Biochemist: The target is a cyanobacterial DUF4926 domain-containing protein: MSKKIKIGEQVTLVENLPDLGLFRGQVGTVVQEYEPGVYDVEFRFLSGRDQLIVTTLRSGMLMPLHPVKR

The starting design is a 124-residue nanobody: QVQLQESGGGLVQTGGSLRLSCKASGRTSSIDRMAWSRQAPGKQREFVASIRVSDGYTYYSGSVKGRFTVSRDNAKETVYLQMNDLKPEDSAVYYCAALAPLEGGPPYLFRRYWGRGTQVTVSS

Folding the sequences together gives this model.
């Protein structure tokens, strides 16, 4: 089931991506949509340098940070 | 490595039609899907349409649905965007993108390729 995700929204990574140095729960910002369910997400690293990485991911790897419905 | 080359942009009157092409070259057998995006001056690049290579499934943004059609010619490694009933708000640089799964990587991670873009200008 695809999640509703928009450019500019914050999301969290739901699984580790150790080859990229990214971890579950790490926050990123959606910066590009290719279609519903496939996005570029920009993550900021805090280890030693202030660096950005952009990854192209299916929405199943992402959780919106601000769920609005209870 | 994949290279993308767009063509078919130009100046057209409101209500007119254009057909954009995007030819892929290089390691094209790895491409999982191709997409069209557009960017008008001062605006964010936005999704327009996409096509999945495996089954031809298509997606459209709400702003173009019913007016634009994306299609693919497998033999020519070319994706098309047929744009009908064009409006001034469709004026933008149109970009082609291709996504390929990383070889040996997780199935939800992609390598992305972009073309250089082609300008579409719709006059009122």
């Amino acid at each position: 089931m695809s999640k509703k995700i928009k450019i500019g929204e914050q999301v969290t990574l739901v699984e580790n991506l150790p080859d990229l140095g990214l971890f579950r729960g790490q926050v990123g910002t959606v910066v590009q949509e290719y279609e519903p369910g496939v996005y570029d997400v920009e993550f900021r690293f805090l280890s030693g340098r202030d660096q950005l990485i952009v990854t192209t991911l299916r929405s199943g790897m992402l959780m919106p940070l601000h769920p609005v419905k209870r | 490595q994949v290279q993308l080359q767009e063509s078919g942009g130009g100046l057209v009157q409101t209500g007119g039609s254009l057909r954009l092409s995007c030819k892929a070259s290089g390691r094209t057998s790895s491409i999982d899907r191709m997409a069209w995006s557009r960017q008008a001056p001062g605006k964010q690049r936005e999704f327009v349409a996409s096509i999945r290579v495996s089954d031809g499934y298509t997606y459209y943004s709400g702003s173009v649905k019913g007016r634009f059609t994306v299609s693919r010619d497998n033999a020519k490694e070319t994706v098309y965007l047929q744009m009908n009933d064009l409006k001034p708000e469709d004026s933008a640089v149109y970009y082609c993108a291709a996504l390929a799964p990383l070889e040996g990587g997780p199935p939800y991670l992609f390598r992305r390729y972009w073309g250089r873009g082609t300008q579409v200008t719709v006059s009122s």

How does it sit?

Structural biologist: Its CDR3 runs along a target strand, making backbone hydrogen bonds to Thr56 and Arg58. CDR1 and CDR2 gather around the target's Glu35, while framework and CDR3 side chains cover its Tyr34. Numbering is sequential along each chain, not an antibody scheme. Every structure and effect on binding here comes from computation rather than experiment.

Biochemist: Start with Y59K. The binder's Tyr59, in CDR2, rests against target Glu35 and Pro36. Is that mutation bad news for binding?

Structural biologist: Yes, predicted binding suffers, and the complex has no reliable pose. Lysine could pair with glutamate, but that apparently doesn't compensate for the lost ring here. We keep the starting design.

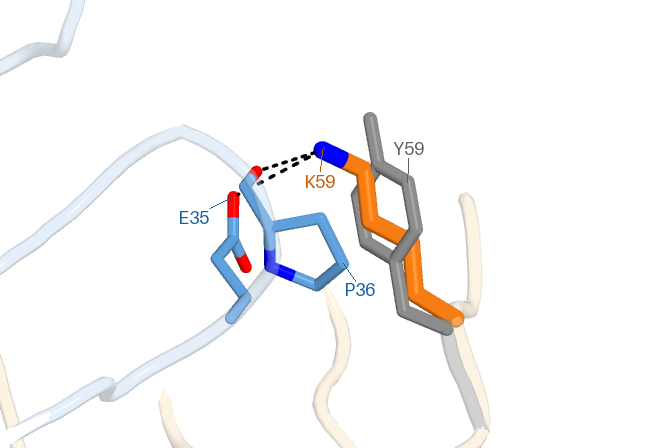
Y59K beside target Glu35 and Pro36, with the old side chain gray, the new one orange and target residues blue. These views use one predicted model apiece and draw its polar contacts as dashes; some don't hold up in repeat predictions, and the text doesn't count them.

Biochemist: Take D32L with L99A. Asp32 in CDR1 grazes target Arg58, and Leu99 in CDR3 lies against target Tyr34 and Thr56. Would they mature affinity?

Structural biologist: No, predicted affinity erodes sharply, and the placement becomes uncertain. Alanine may leave a hollow beside Tyr34, but either mutation could be responsible.

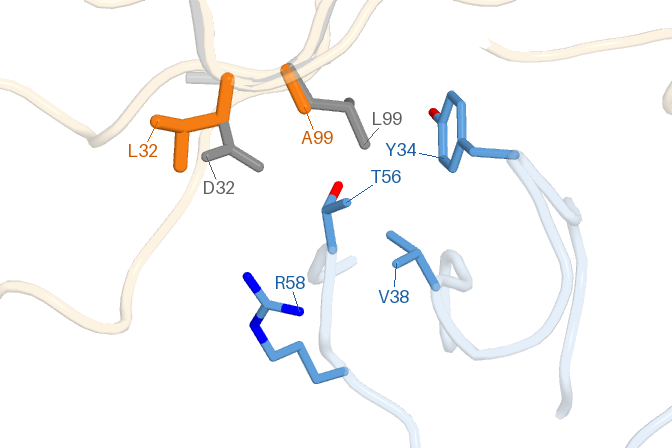
D32L and L99A overlaid on the earlier pose, with target Tyr34, Val38, Thr56 and Arg58.

Biochemist: Now D32N with R33Y. Next to Asp32, the binder's Arg33 forms a salt bridge with target Glu35, though it also lies near the like-charged Arg58. Better binder or worse?

Structural biologist: A much worse one in the prediction, with no dependable pose. Two charges disappear together, so I can't assign the loss to either.

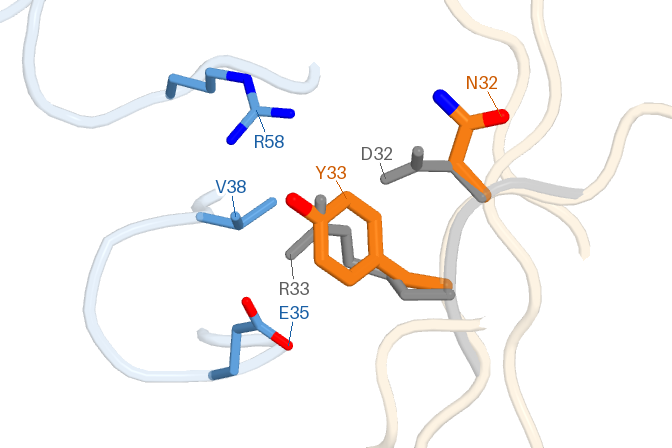
D32N and R33Y overlaid on the earlier pose, with target Glu35, Val38 and Arg58.

Biochemist: Suppose R52N accompanies Y59K. Arg52 in CDR2 has no lasting target contact, and Tyr59 still meets Glu35 and Pro36. Is that variant a stronger binder?

Structural biologist: Yes, it's predicted to be stronger and becomes the best design so far. Lys59 keeps the packing, adds a salt bridge to Glu35 and hydrogen-bonds to the Pro36 backbone. Asn52 makes no consistent contact. Since Y59K alone loses ground, removing Arg52 may relieve crowding of positive charge around the lysine.

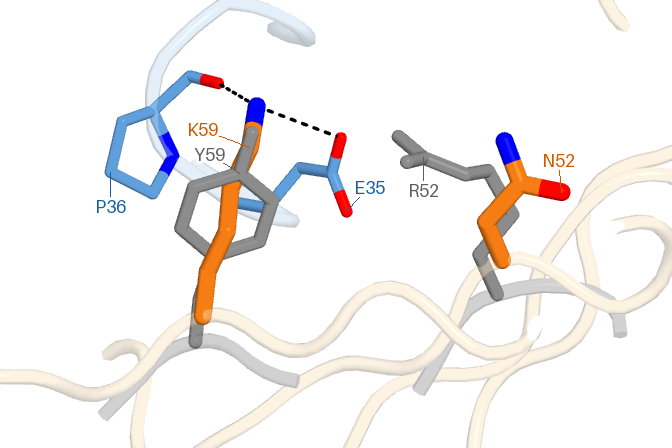
R52N and Y59K, with target Glu35 and Pro36.

Biochemist: From there, try K59R with L109F. Lys59 has those new bonds, and Leu109 in CDR3 touches target Leu20 and Leu57. How does binding shift, if at all?

Structural biologist: It shifts steeply downward in the model, which finds no convincing pose. Both replacements preserve the general chemistry but add bulk, so shape may be the problem at either site.

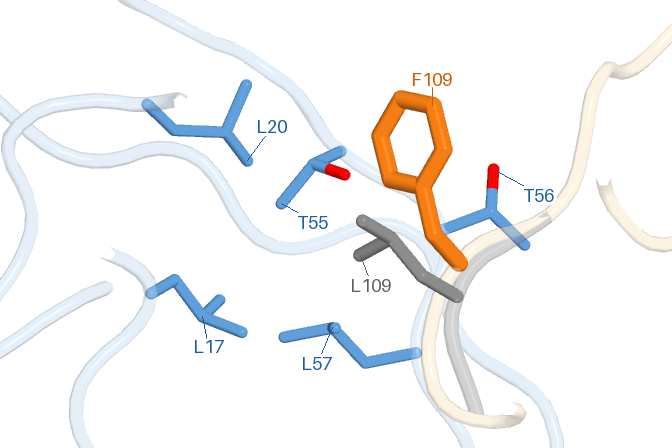
L109F, with target Leu17, Leu20, Thr55, Thr56 and Leu57.

Biochemist: Consider A97Y with L99F in CDR3. Both existing residues touch target Tyr34, and Leu99 now reaches Val38 too. Bad news for binding?

Structural biologist: Yes, predicted binding suffers badly, and no pose is trustworthy. Two added rings probably overcrowd the space around Tyr34.

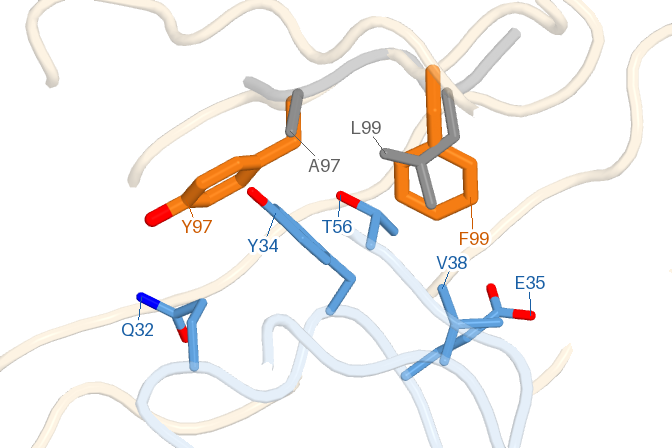
A97Y and L99F, with target Gln32, Tyr34, Glu35, Val38 and Thr56.

Biochemist: What about Y108A with R112Y, also in CDR3? Tyr108 hydrogen-bonds to target Glu15, pairs backbones with Arg58, and lies against Arg58 and Met61. Arg112 touches target Tyr34 and Val54, hydrogen-bonds to Thr56 and forms a salt bridge with Asp40. Would affinity mature?

Structural biologist: No, computed affinity falls heavily, leaving the pose unresolved. Alanine offers little packing and tyrosine can't replace a salt bridge, so both are plausible causes.

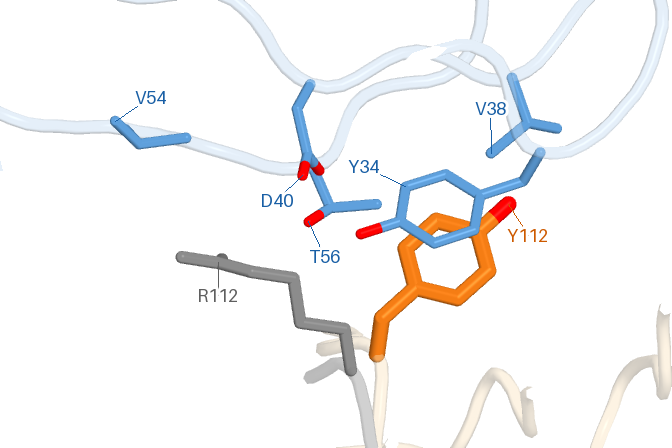
R112Y overlaid on the earlier pose, with target Tyr34, Val38, Asp40, Val54 and Thr56.

Biochemist: Take L109T alone, replacing the leucine against target Leu20 and Leu57. Better or worse?

Structural biologist: Worse, by prediction. Thr109 touches Leu17 and Leu57 but loses Leu20, and the binder's Tyr108 loses its bond to Glu15. A short, polar side chain probably covers this leucine patch less well.

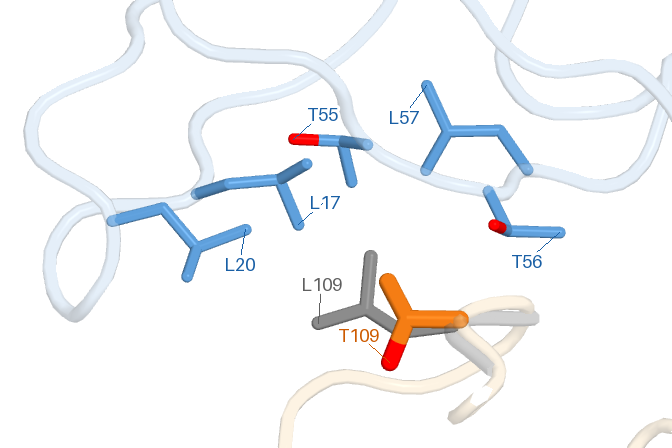
L109T, with target Leu17, Leu20, Thr55, Thr56 and Leu57.

Biochemist: Next is D32Q with S50K. In the best design so far, Asp32 forms a salt bridge with target Arg58, while Ser50 in CDR2 hydrogen-bonds to Glu35. Is this one stronger?

Structural biologist: No, it's predicted to be far weaker, without a settled pose. Glutamine gives up the charge pairing, and lysine may be too long for the serine's space.

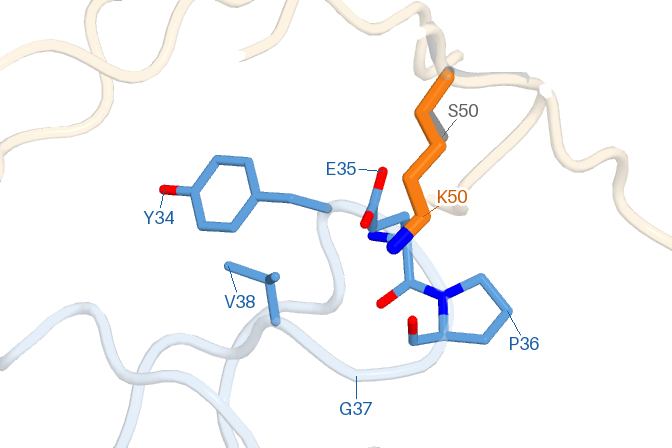
S50K overlaid on the earlier pose, with target residues Tyr34 through Val38.

Biochemist: And K59T with L109E? Lys59 bonds to target Glu35 and Pro36, and Leu109 sits on the leucine patch. Which way does binding shift?

Structural biologist: Far downward, in the prediction. Thr59 retains only packing against Pro36. Glu109 hydrogen-bonds to target Thr55 but leaves both leucines. Losing a salt bridge and putting charge beside a greasy surface probably both cost something.

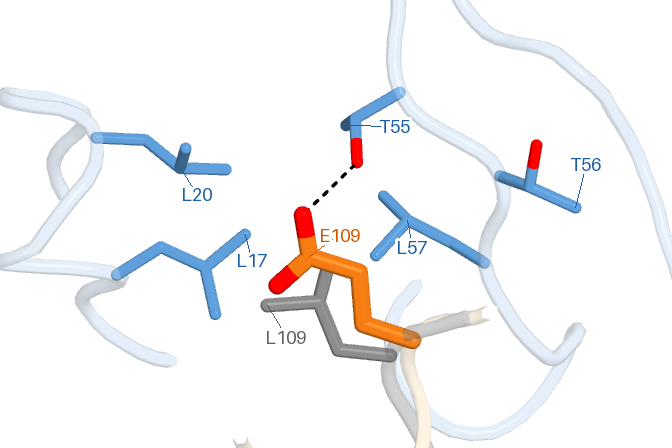
L109E, with target Leu17, Leu20, Thr55, Thr56 and Leu57.

Biochemist: Try Y108L, replacing the tyrosine that touches target Glu15, Arg58 and Met61. Is that bad news?

Structural biologist: No, it's neutral news: predicted binding is comparable, so we keep Tyr108 at this step. Leucine loses the Glu15 bond but preserves the backbone pairing and packing, and the binder's Pro107 gains a backbone hydrogen bond to Arg58. The hydroxyl seems dispensable.

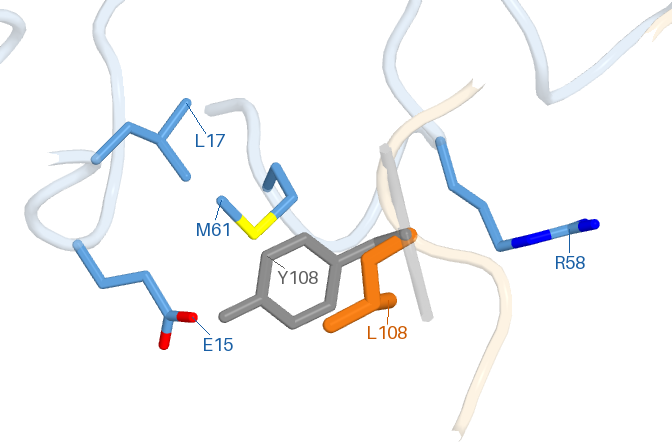
Y108L, with target Glu15, Leu17, Arg58 and Met61.

Biochemist: Now R33Y with F110L. Arg33 pairs with target Glu35 near Arg58. Phe110 in CDR3 contacts target Val38, Thr56 and Arg58, and pairs backbones with Thr56. Would these mature affinity?

Structural biologist: Yes, predicted affinity improves, and both are carried forward. Tyr33 hydrogen-bonds to Glu35 and packs against Tyr34, Glu35 and Val38. Leu110 keeps only the Thr56 contacts, and the binder's Asn52 now bonds to Glu35. Tyrosine may relieve repulsion from Arg58 while leucine makes room near Val38, though this step can't separate them.

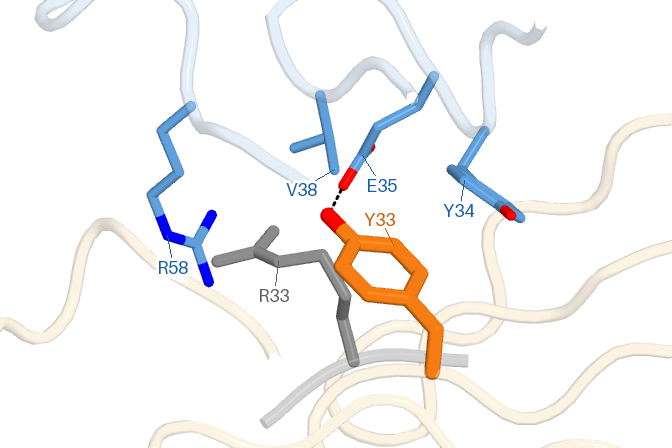
R33Y, with target Tyr34, Glu35, Val38 and Arg58.

Biochemist: Then N52D with Y108A. Asn52 has that bond to target Glu35, and Tyr108 still meets Glu15, Arg58 and Met61. Better or worse?

Structural biologist: Much worse, as modelled, with no reliable placement. Aspartate would face another negative charge, and alanine would strip away packing; either could explain it.

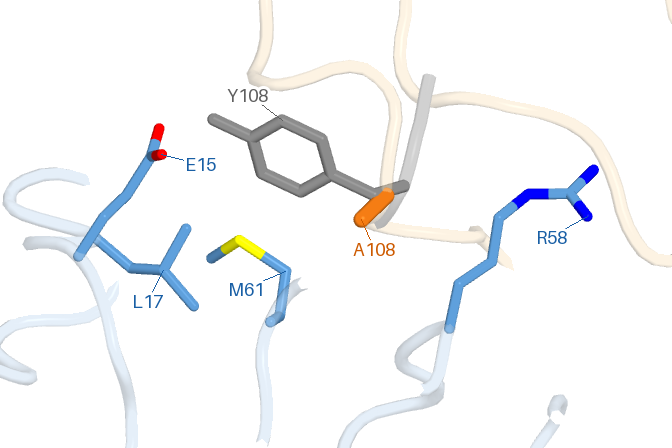
Y108A, with target Glu15, Leu17, Arg58 and Met61.

Biochemist: Consider Y33D with K59W. Tyr33 lies against target Tyr34, Glu35 and Val38, and Lys59 now forms its salt bridge with target Glu33. Is the variant stronger?

Structural biologist: No, it's expected to bind far more weakly, and the pose moves. Asp33 pairs with Arg58 but sits near the like-charged Glu35. Trp59 rests against Pro36 without a salt bridge. Together they probably suit this acidic stretch poorly.

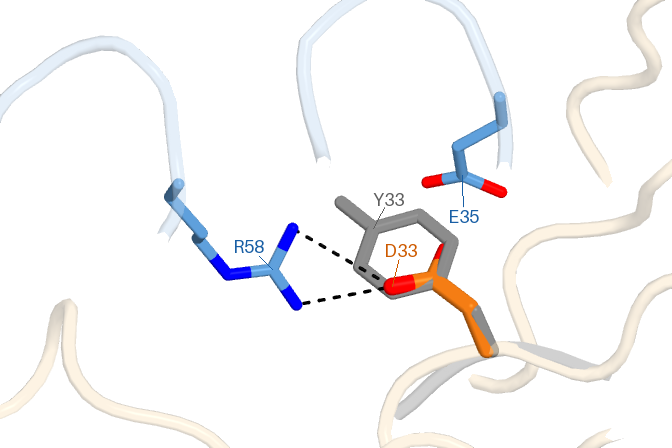
Y33D beside target Glu35 and Arg58, with the old binder overlaid on the new pose.

Biochemist: What about Y57S with Y108S? Tyr57 in CDR2 leans on target Glu35, and Tyr108 on Arg58 and Met61. Does binding shift?

Structural biologist: The prediction shifts sharply downward, and the pose is uncertain. Serine keeps a hydroxyl but little packing surface, which may matter at either position.

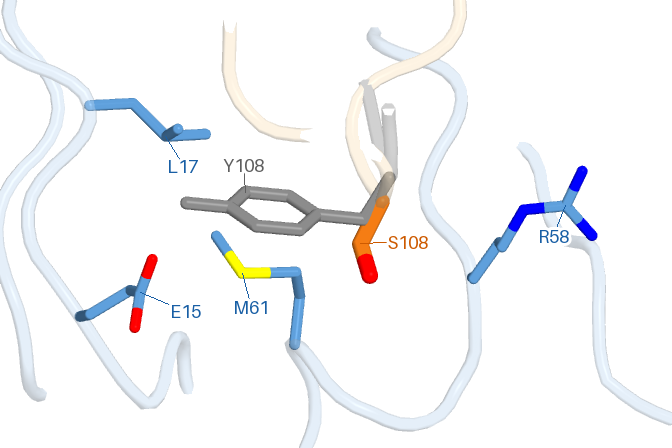
Y108S, with target Glu15, Leu17, Arg58 and Met61.

Biochemist: Take Y33R with Y108F. These tyrosines hydrogen-bond to target Glu35 and Glu15, respectively. Bad news for binding?

Structural biologist: Yes, computed binding suffers. Arg33 regains its salt bridge but again lies near Arg58, and the binder's Lys59 loses target Glu33. Phe108 keeps the packing without the Glu15 bond. Leucine tolerates that same loss, so I suspect the arginine, though it isn't isolated.

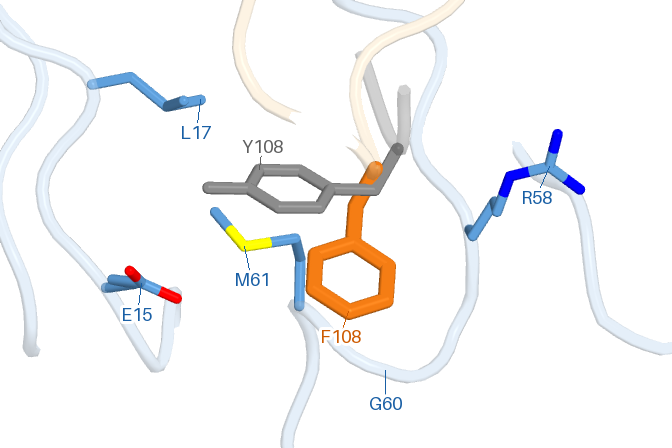
Y108F, with target Glu15, Leu17, Arg58, Gly60 and Met61.

Biochemist: Try Y33W alone, at the tyrosine against target Tyr34, Glu35 and Val38. Would it mature affinity?

Structural biologist: No, predicted affinity erodes severely, with no credible pose. Tryptophan is probably too broad, and it lacks the hydroxyl that suits Glu35.

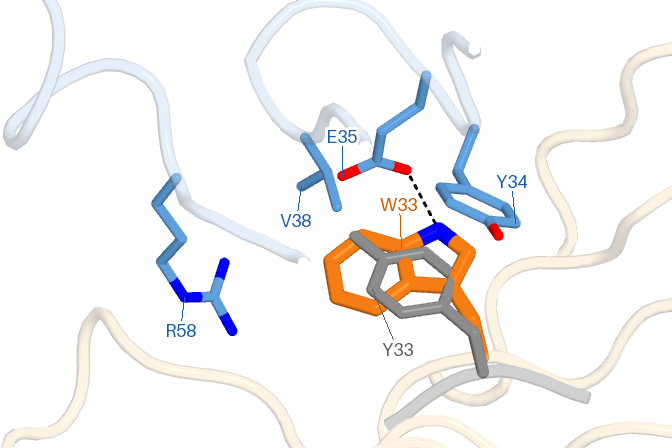
Y33W, with target Tyr34, Glu35, Val38 and Arg58.

Biochemist: Consider Y108L again, now alongside Tyr33 and Leu110. Tyr108 still contacts target Glu15, Arg58 and Met61. Better or worse?

Structural biologist: A better binder by prediction, so we keep it. Leu108 preserves the Arg58 and Met61 contacts and adds Gly60, while the binder's Pro106 reaches target Leu17. The same mutation is neutral earlier, so its benefit seems to depend on how the surrounding loop sits.

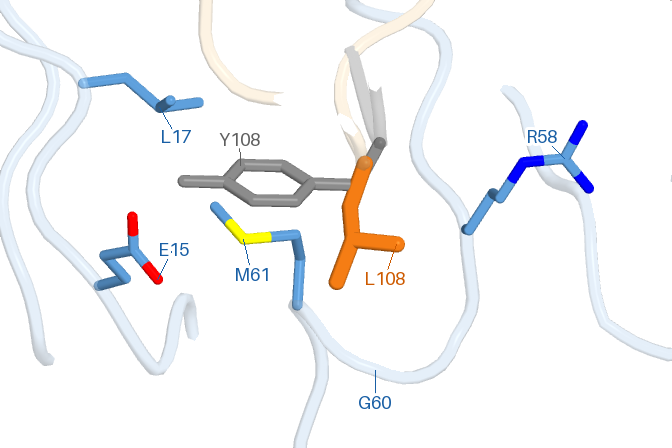
Y108L, with target Glu15, Leu17, Arg58, Gly60 and Met61.

Biochemist: And L110F? Leu110 packs against target Thr56 and pairs with its backbone. Is that variant stronger?

Structural biologist: No, it's predicted to be weaker, so leucine stays. Phe110 keeps the Thr56 contacts and adds Val38, Leu57 and Arg58, so the contacts don't explain the loss. It may crowd the binder's Tyr33, which also reaches Val38.

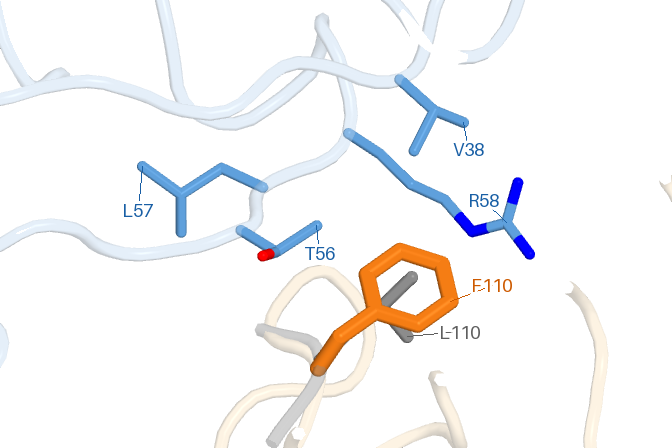
L110F, with target Val38, Thr56, Leu57 and Arg58.

Biochemist: Which design comes out best overall?

Structural biologist: The one carrying R33Y, R52N, Y59K, Y108L and F110L. Its modelled interface is confident, and its predicted binding is far better than the start's: QVQLQESGGGLVQTGGSLRLSCKASGRTSSIDYMAWSRQAPGKQREFVASINVSDGYTKYSGSVKGRFTVSRDNAKETVYLQMNDLKPEDSAVYYCAALAPLEGGPPLLLRRYWGRGTQVTVSS

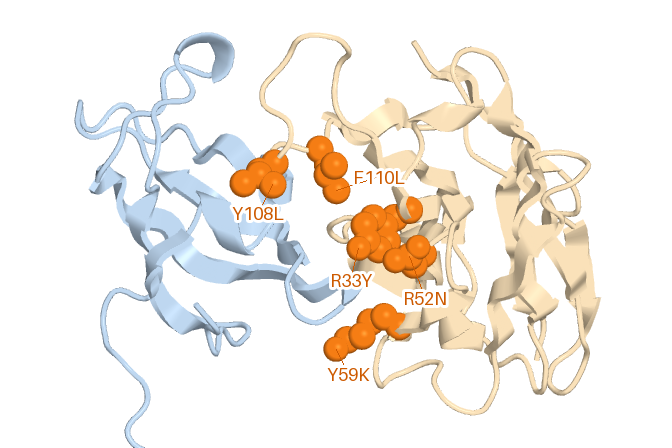
The final complex, with the target pale blue, the binder pale orange and side chains that differ from the start as orange spheres.

Biochemist: So what does this target want from a binder?

Structural biologist: The predictions favor a CDR3 that pairs backbones with target Thr56 and Arg58, using leucines at binder positions 108, 109 and 110. These cover Met61, the Leu20 and Leu57 patch, and Thr56, respectively. Around target Glu35, they favor neutral hydrogen-bond donors, Tyr33 and Asn52, with Tyr57 packing alongside. The binder's Phe47 and Leu99 cover target Tyr34. Salt bridges join binder Asp32 to target Arg58, Lys59 to Glu33, and Arg112 to Asp40, though none is tested by removing it alone.

The predictions argue against tryptophan at 33, threonine at 109, phenylalanine at 110, and Lys59 while Arg52 remains. Less certainly, since the evidence comes from paired mutations, they discourage tiny side chains at 108, extra acids beside target Glu35, and added bulk around target Tyr34.